Nanobody swaps against a gammaproteobacterial regulatory protein

The starting design is a 113-residue nanobody, modelled against a regulatory protein from Gammaproteobacteria. All structures are computed, and each effect described comes from assessing a predicted interface, with nothing measured.

Target sequence: MENLKHIIDSLGAAKVADLCGLSVRAVYKWRTSNSLPRTEYTGETRYSEILSQALEGSVSAEEIRHFSKPIKSGSAIIA

Starting nanobody: DVQLVESGGGLVQPGGSLRLSCAASESITKFLLMAWYRQGPGEQRELVAVIFRNGNTLYADSVKGRFTISRDNAKNMVYLLMSNLRPEDTAVYYCNRSKDAPWGQGTQVTVSS

Predicted starting complex, target first:
């Protein structure tokens, strides 16, 4: 599933970084992993709302979080 | 305002195919994206597929591998090719450029044995 990667590529990583107040490197990590940070799924951050607004509401924040969930449930993917 | 006319719906058997069309009244290249949504009986409208101006696509999990969104910029048309249709795909299908833009009438797809 590459949905988040395609969203980032269509908006532009630099624009996403600026909108979210992050480094471009952080946004490239999202693109590579096809997932948002864990804080987005706990509700501590609202990056999916920012992305949805940049897409003019065409994809809801809930849909963005759904497309972007880590693939492995209950397991750490830490190397 | 862009007028959008959906067509191509109908009654099909499970496993069947349909191609939906969306005719836009002006150039679709003006928009960041075009998308298909659907609303089943008693359900909320849900995203089905997106095609971005750069050509990238996005699909809901429920339709990935079965549906294909495409477009013809010269004709101002967006398409949804639906294959291996299932009863749960029964819905009114809509195209749009954003949730804030006016909706068309939609086109009914019914999948029933």
């Amino acid at each position: 599933m590459e949905n988040l990667k395609h969203i980032i590529d269509s908006l532009g990583a630099a624009k996403v970084a600026d909108l979210c107040g992050l480094s471009v490197r952080a946004v490239y990590k999202w693109r590579t992993s096809n997932s948002l940070p864990r804080t987005e799924y706990t509700g501590e951050t609202r990056y999916s709302e920012i992305l949805s607004q940049a897409l003019e509401g065409s994809v809801s924040a809930e849909e963005i979080r759904h497309f972007s969930k880590p693939i492995k449930s209950g397991s750490a993917i830490i190397a | 305002d862009v007028q959008l006319v959906e067509s191509g719906g109908g009654l099909v058997q499970p496993g069947g195919s349909l191609r939906l069309s969306c005719a836009a009244s002006e150039s679709i290249t003006k928009f960041l994206l075009m998308a298909w949504y659907r609303q089943g009986p008693g359900e909320q409208r849900e995203l089905v597929a997106v095609i971005f101006r750069n050509g990238n696509t996005l699909y809901a999990d429920s339709v990935k591998g079965r549906f294909t969104i495409s477009r013809d910029n010269a004709k101002n048309m967006v398409y949804l090719l639906m294959s291996n249709l299932r009863p749960e795909d029964t819905a009114v299908y809509y195209c749009n450029r954003s949730k804030d833009a006016p909706w068309g009438q939609g086109t009914q797809v019914t999948v029933s044995s």

Numbering runs sequentially along each chain, without an antibody scheme. The binder's CDR2 loop lies along the target helix bearing Asn3, His6, Ile7 and Ser10. CDR3 meets the target loop from Glu56 to Ser58, CDR1 touches its Leu55 and Ser58, and framework residues reach its Met1, Ser58, Val59, Glu63, His66 and Phe67. Each candidate is built from and compared with the baseline, the best design so far.

What does L33H+K99L do? Binder Leu33 rests against target Ser58, and binder Lys99 against target Gly57 and Ser58.

Prediction: Computed binding drops sharply, and no reliable pose emerges. Making a greasy position polar or removing a positive charge could each be responsible.

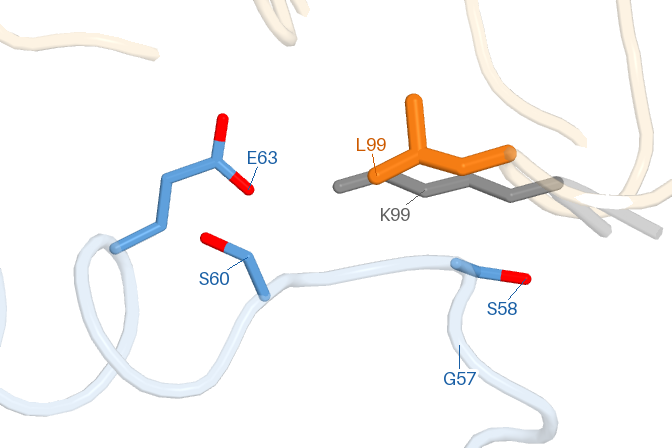
K99L is overlaid on the baseline pose near target Gly57, Ser58 and Glu63, with the old side chain gray, the new one orange and target residues blue. Each close-up shows one of several predicted models, with close polar atoms joined by dashes; the text goes by what most predictions agree on, which may be fewer bonds.

How does L58Y+S98F fare? Binder Leu58 nestles among target Asn3, Ile7 and Phe67, while binder Ser98 touches target Glu56.

Prediction: The predicted loss is large, and the binder's placement becomes uncertain. Both swaps add an aromatic ring, so crowding is plausible at either site.

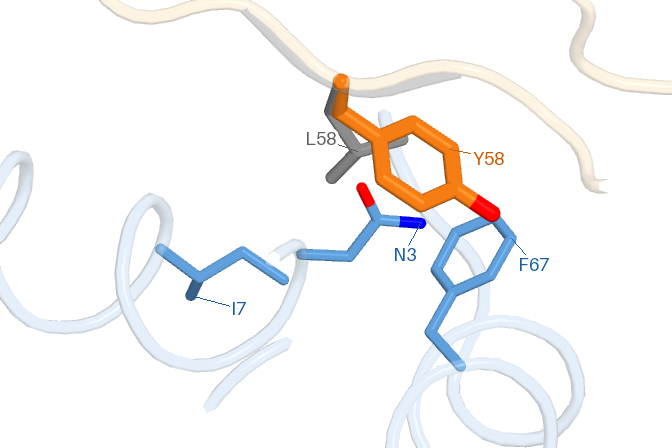
L58Y is overlaid on the baseline pose beside target Asn3, Ile7 and Phe67.

What follows from D100R+A101S? Binder Asp100 only grazes target Glu56, and binder Ala101 has no lasting target contact.

Prediction: Computed binding goes up, and this candidate becomes the baseline. Arg100 lies against target Glu56, while Ser101 stays out of contact. Replacing a negative charge with a positive one beside a glutamate is the likeliest explanation, although the swaps are not tested separately.

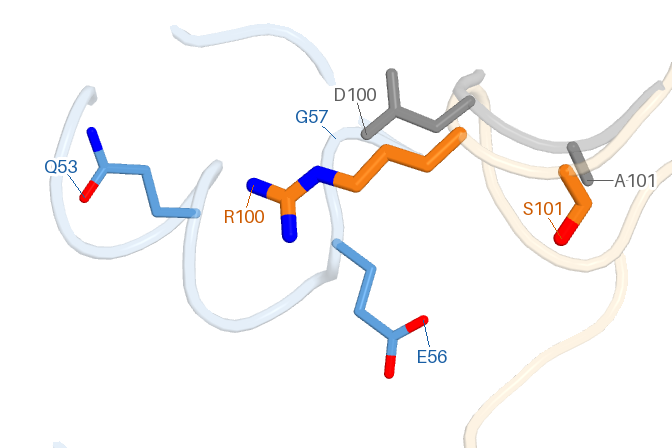
D100R+A101S is shown with target Gln53, Glu56 and Gly57.

What about F52Q+K99Y? In this baseline, binder Phe52 covers target His6, Ile7 and Ser10. Binder Lys99 touches target Gly57 and Ser58 and forms a salt bridge with Glu63.

Prediction: Computed binding falls steeply, leaving no dependable pose. Glutamine offers less nonpolar surface and tyrosine cannot form the salt bridge, so both may contribute.

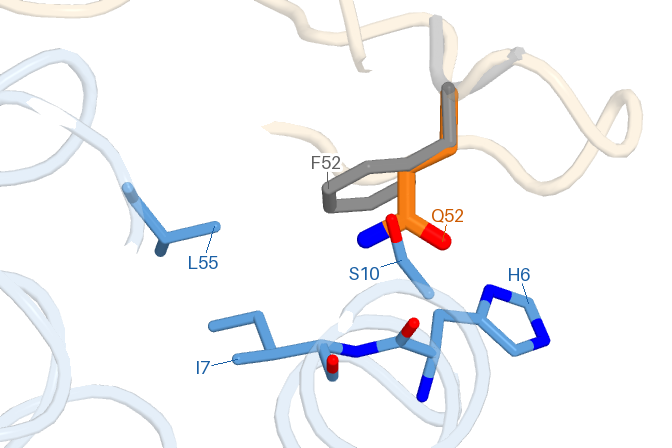
F52Q is overlaid on the baseline pose near target His6, Ile7, Ser10 and Leu55.

Where does L32R+N56K lead? Binder Leu32 contacts target Leu55, and binder Asn56 leans on target His6.

Prediction: It brings a predicted loss. Arg32 hydrogen-bonds to the target's Ser10 backbone and touches its Leu11, but also approaches its Lys15. Binder Lys56 keeps the His6 contact, and binder Ala60 picks up target Phe67. Repulsion between Arg32 and Lys15 may outweigh the additions.

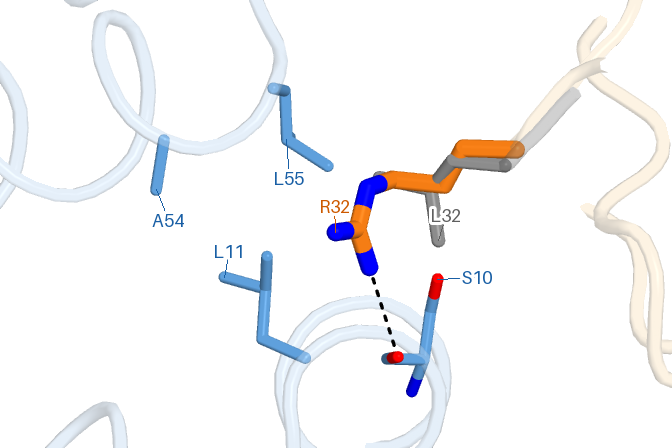
L32R is shown with target Ser10, Leu11, Ala54 and Leu55.

What comes of L58I+K99R? Binder Leu58 sits against target Asn3, Ile7 and Phe67. Binder Lys99 lies along target Gly57 and Ser58 and pairs with Glu63.

Prediction: A predicted gain makes this the new baseline. Binder Ile58 keeps the same neighbours. Arg99 retains the salt bridge and adds a hydrogen bond to the target's Ser58 backbone. Arginine's broad charged tip can serve both partners, which may explain the gain, though isoleucine could also fit better.

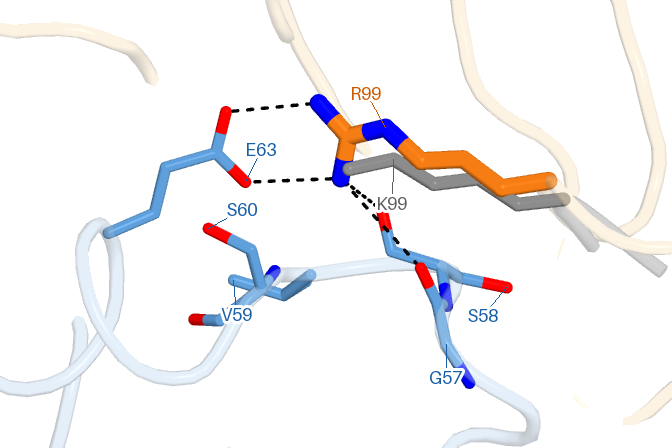
K99R is shown with target Gly57, Ser58, Val59, Ser60 and Glu63.

How does L32F+N54Y compare? Binder Leu32 now only brushes target Ser10, Leu11, Ala54 and Leu55. Binder Asn54 touches and hydrogen-bonds to target Ser10.

Prediction: Computed binding is essentially unchanged, so the baseline stays. Phe32 settles against target Ser10, Leu11 and Leu55. Tyr54 loses steady contact, but binder Asn56 takes over hydrogen bonding to Ser10. The gains and losses may cancel.

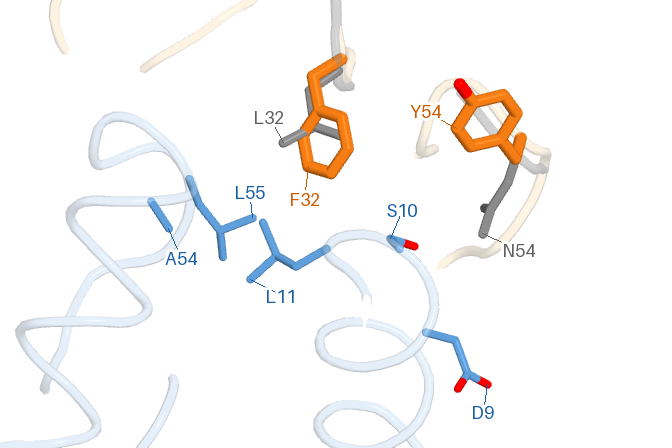
L32F+N54Y is shown with target Asp9, Ser10, Leu11, Ala54 and Leu55.

What happens with F52Y+R99T? Binder Phe52 lies over target Ile7, Ser10 and Leu55. Binder Arg99 touches target Gly57 and bonds to Glu63 and the Ser58 backbone.

Prediction: The result is a large predicted loss, with no trustworthy pose. Tyrosine's hydroxyl may be unwelcome on a mostly nonpolar patch, and threonine is too short and uncharged to replace arginine.

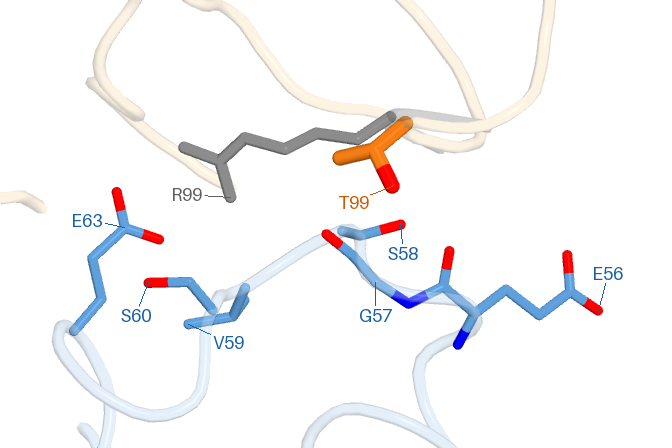
R99T is overlaid on the baseline pose near target Glu56 through Ser60 and Glu63.

And F52M+R99V? Again the swaps replace the binder's ring over target Ile7, Ser10 and Leu55, and its arginine linking target Ser58 and Glu63.

Prediction: Computed binding goes far down. Met52 reaches target Ser10 and Leu55 but misses Ile7. Val99 keeps only target Gly57, and binder Leu47 also loses Glu63. New contacts from binder Leu33, Tyr37 and Ser98 apparently cannot make up for the lost packing and charge pairing.

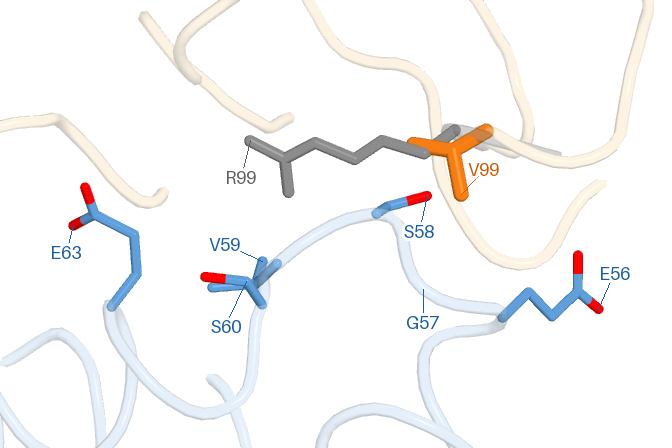
R99V is shown with target Glu56 through Ser60 and Glu63.

What is the effect of F52W+R99S? Binder Phe52 spans target Ile7, Ser10 and Leu55, while binder Arg99 engages target Gly57, Ser58 and Glu63.

Prediction: A heavy predicted loss follows, and the model finds no convincing placement. Tryptophan may be too bulky for this patch, and serine cannot supply the salt bridge.

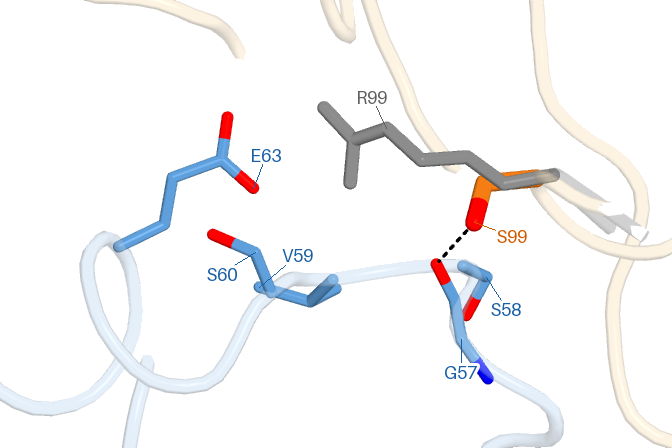
R99S is shown with target Gly57 through Ser60 and Glu63.

What does L33W+F52L change? Binder Leu33 touches target Ser58, and binder Phe52 contacts target Ile7, Ser10 and Leu55.

Prediction: Computed binding declines greatly. Trp33 spreads over target Leu55, Glu56 and Ser58 and hydrogen-bonds to the Leu55 backbone. Leu52 touches target His6 and Ser10, giving up Ile7 and Leu55. Binder Ser98 gains a hydrogen bond, while binder Asn54 and Arg97 lose theirs. The extra contact at 33 seems not to compensate for disruption around it.

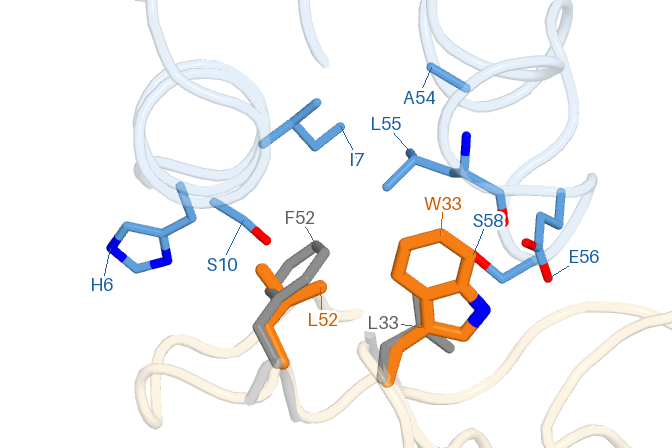
L33W+F52L is shown with target His6, Ile7, Ser10, Leu55, Glu56 and Ser58.

How does Y59W+S98H turn out? Binder Tyr59 hydrogen-bonds through its backbone to target Asn3, and binder Ser98 rests against target Glu56.

Prediction: Computed binding rises, and both swaps join the baseline. Trp59 keeps the backbone bond and adds contact with target Met1, plausibly because its larger ring reaches that nonpolar side chain. His98 only skims target Glu56 and Ser58, and binder Leu47, Arg99 and Arg100 each shed a contact, so contacts explain the gain only partly.

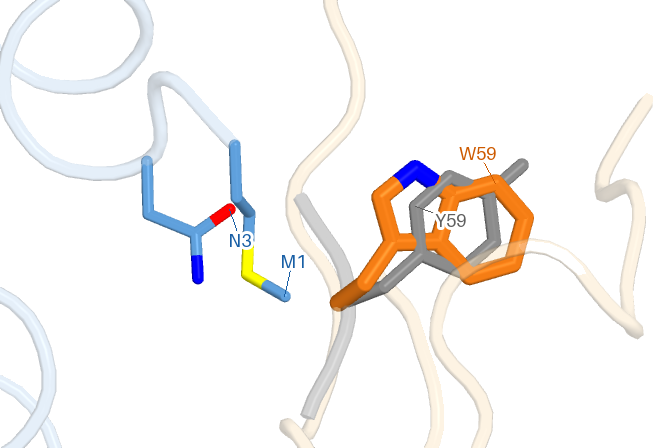
Y59W is shown with target Met1 and Asn3.

What results from N56E+H98G? Binder Asn56 lies against target His6, and binder His98 lightly touches target Glu56 and Ser58.

Prediction: There is a large predicted loss, even though binder Arg100 gains a salt bridge to target Glu56. The binder's new Glu56 still meets target His6 but sits near target Asp9, where like charges may repel. Gly98 just grazes target Ser58 and could also loosen CDR3.

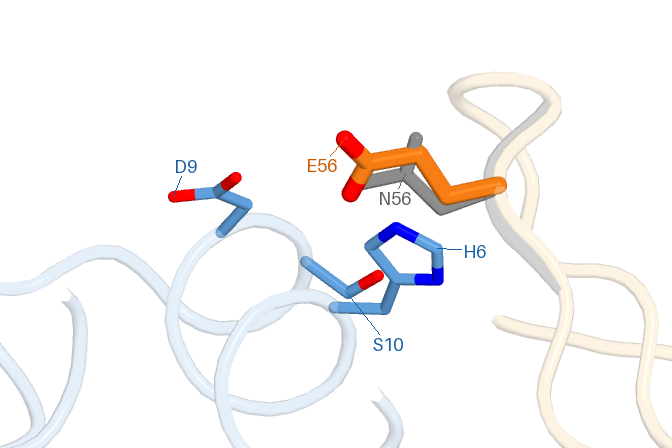
N56E is shown with target His6, Asp9 and Ser10.

What about F52L+H98G? Binder Phe52 covers target Ile7, Ser10 and Leu55, and binder His98 skims target Glu56 and Ser58.

Prediction: Computed binding falls a long way. Leu52 again trades target Ile7 and Leu55 for His6, and binder Asn54 again loses its bond to Ser10, suggesting that leucine fits this patch poorly. Gly98 keeps faint contacts, but binder Arg100 loses its hydrogen bond to the target's Glu56 backbone, so glycine may share the blame.

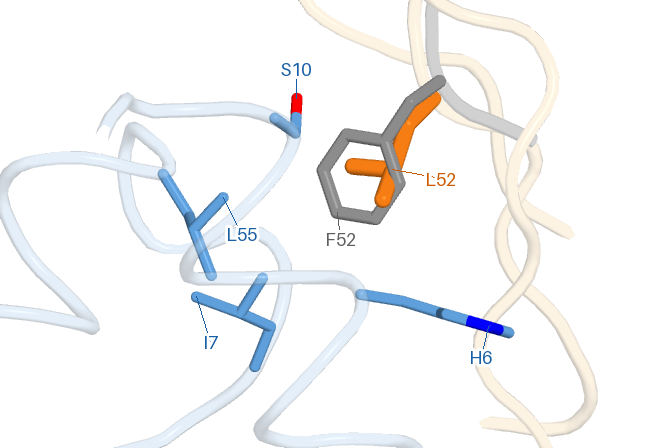
F52L is shown with target His6, Ile7, Ser10 and Leu55.

How does F52H+W59T fare? Binder Phe52 sits on target Ile7, Ser10 and Leu55. Binder Trp59 touches target Met1 and bonds through its backbone to Asn3.

Prediction: The predicted loss is severe, with the pose unresolved. Histidine is smaller and more polar than phenylalanine, and threonine probably cannot reach target Met1, so nonpolar contact may suffer at both sites.

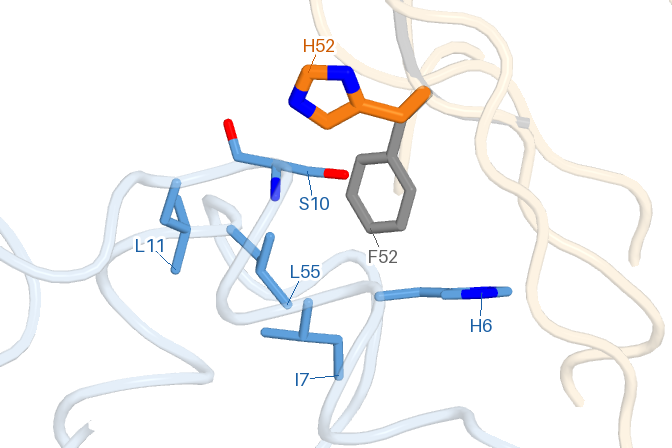
F52H is overlaid on the baseline pose near target His6, Ile7, Ser10, Leu11 and Leu55.

What follows from F52P+R99F? Binder Phe52 meets target Ile7, Ser10 and Leu55, and binder Arg99 bonds to target Glu63 and the Ser58 backbone.

Prediction: Computed binding plunges, and no pose is credible. Proline removes the aromatic ring and may distort CDR2, while phenylalanine's side chain can make neither of arginine's bonds.

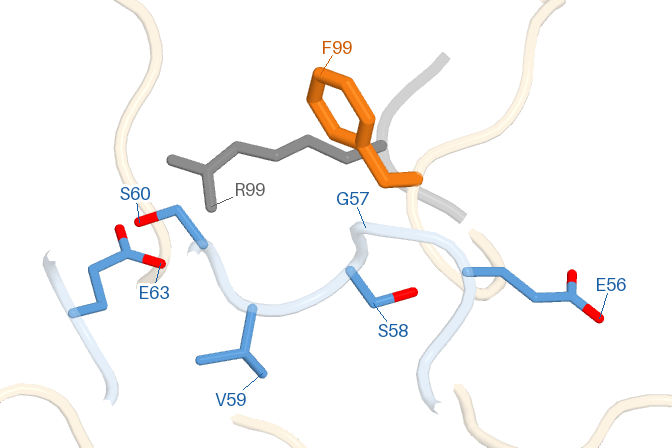
R99F is overlaid on the baseline pose near target Glu56 through Ser60 and Glu63.

What does T57Y+R99Y do? Binder Thr57 hydrogen-bonds through its backbone to target His6, and binder Arg99 links target Glu63 with the Ser58 backbone.

Prediction: Computed binding goes down. Tyr57 preserves the backbone bond, while Tyr99 merely brushes target Glu56, Gly57 and Ser58. Binder Ile58 gains target Phe67, and binder Leu47 loses Glu63. The loss of arginine's bonds is the likelier cause.

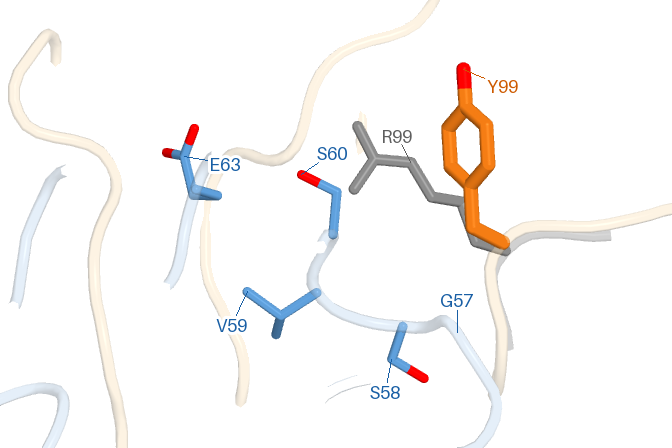
R99Y is shown with target Gly57 through Ser60 and Glu63.

The best design overall carries L58I+Y59W+S98H+K99R+D100R+A101S. It shows a large predicted gain over the start, and its interface is modelled with confidence.

Final nanobody: DVQLVESGGGLVQPGGSLRLSCAASESITKFLLMAWYRQGPGEQRELVAVIFRNGNTIWADSVKGRFTISRDNAKNMVYLLMSNLRPEDTAVYYCNRHRRSPWGQGTQVTVSS

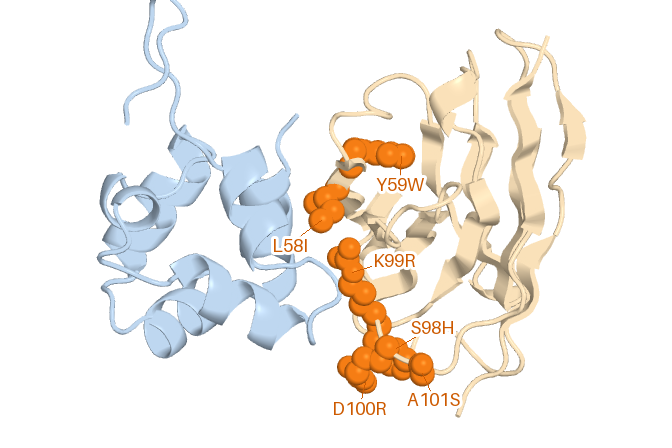
The whole final complex shows the target in pale blue and the binder in pale orange, with side chains that differ from the start as orange spheres.

The predictions favor phenylalanine at binder position 52, over target Ile7, Ser10 and Leu55, and a long positive side chain at 99, with arginine reaching both target Glu63 and the Ser58 backbone. Every candidate that replaces Phe52 or removes the charge at 99 shows a predicted loss, though always alongside another swap. They also favor binder Arg100 beside target Glu56, a branched nonpolar residue at 58 against target Ile7, and tryptophan at 59 by target Met1. Supporting hydrogen bonds run from binder Tyr37 to target Ser58, Asn54 to Ser10, Asp61 to His66, and the CDR2 backbone to Asn3 and His6.

On the same paired evidence, the predictions argue against positive charge at binder position 32 near target Lys15, negative charge at 56 near target Asp9, glycine at 98, and histidine or tryptophan in place of Leu33.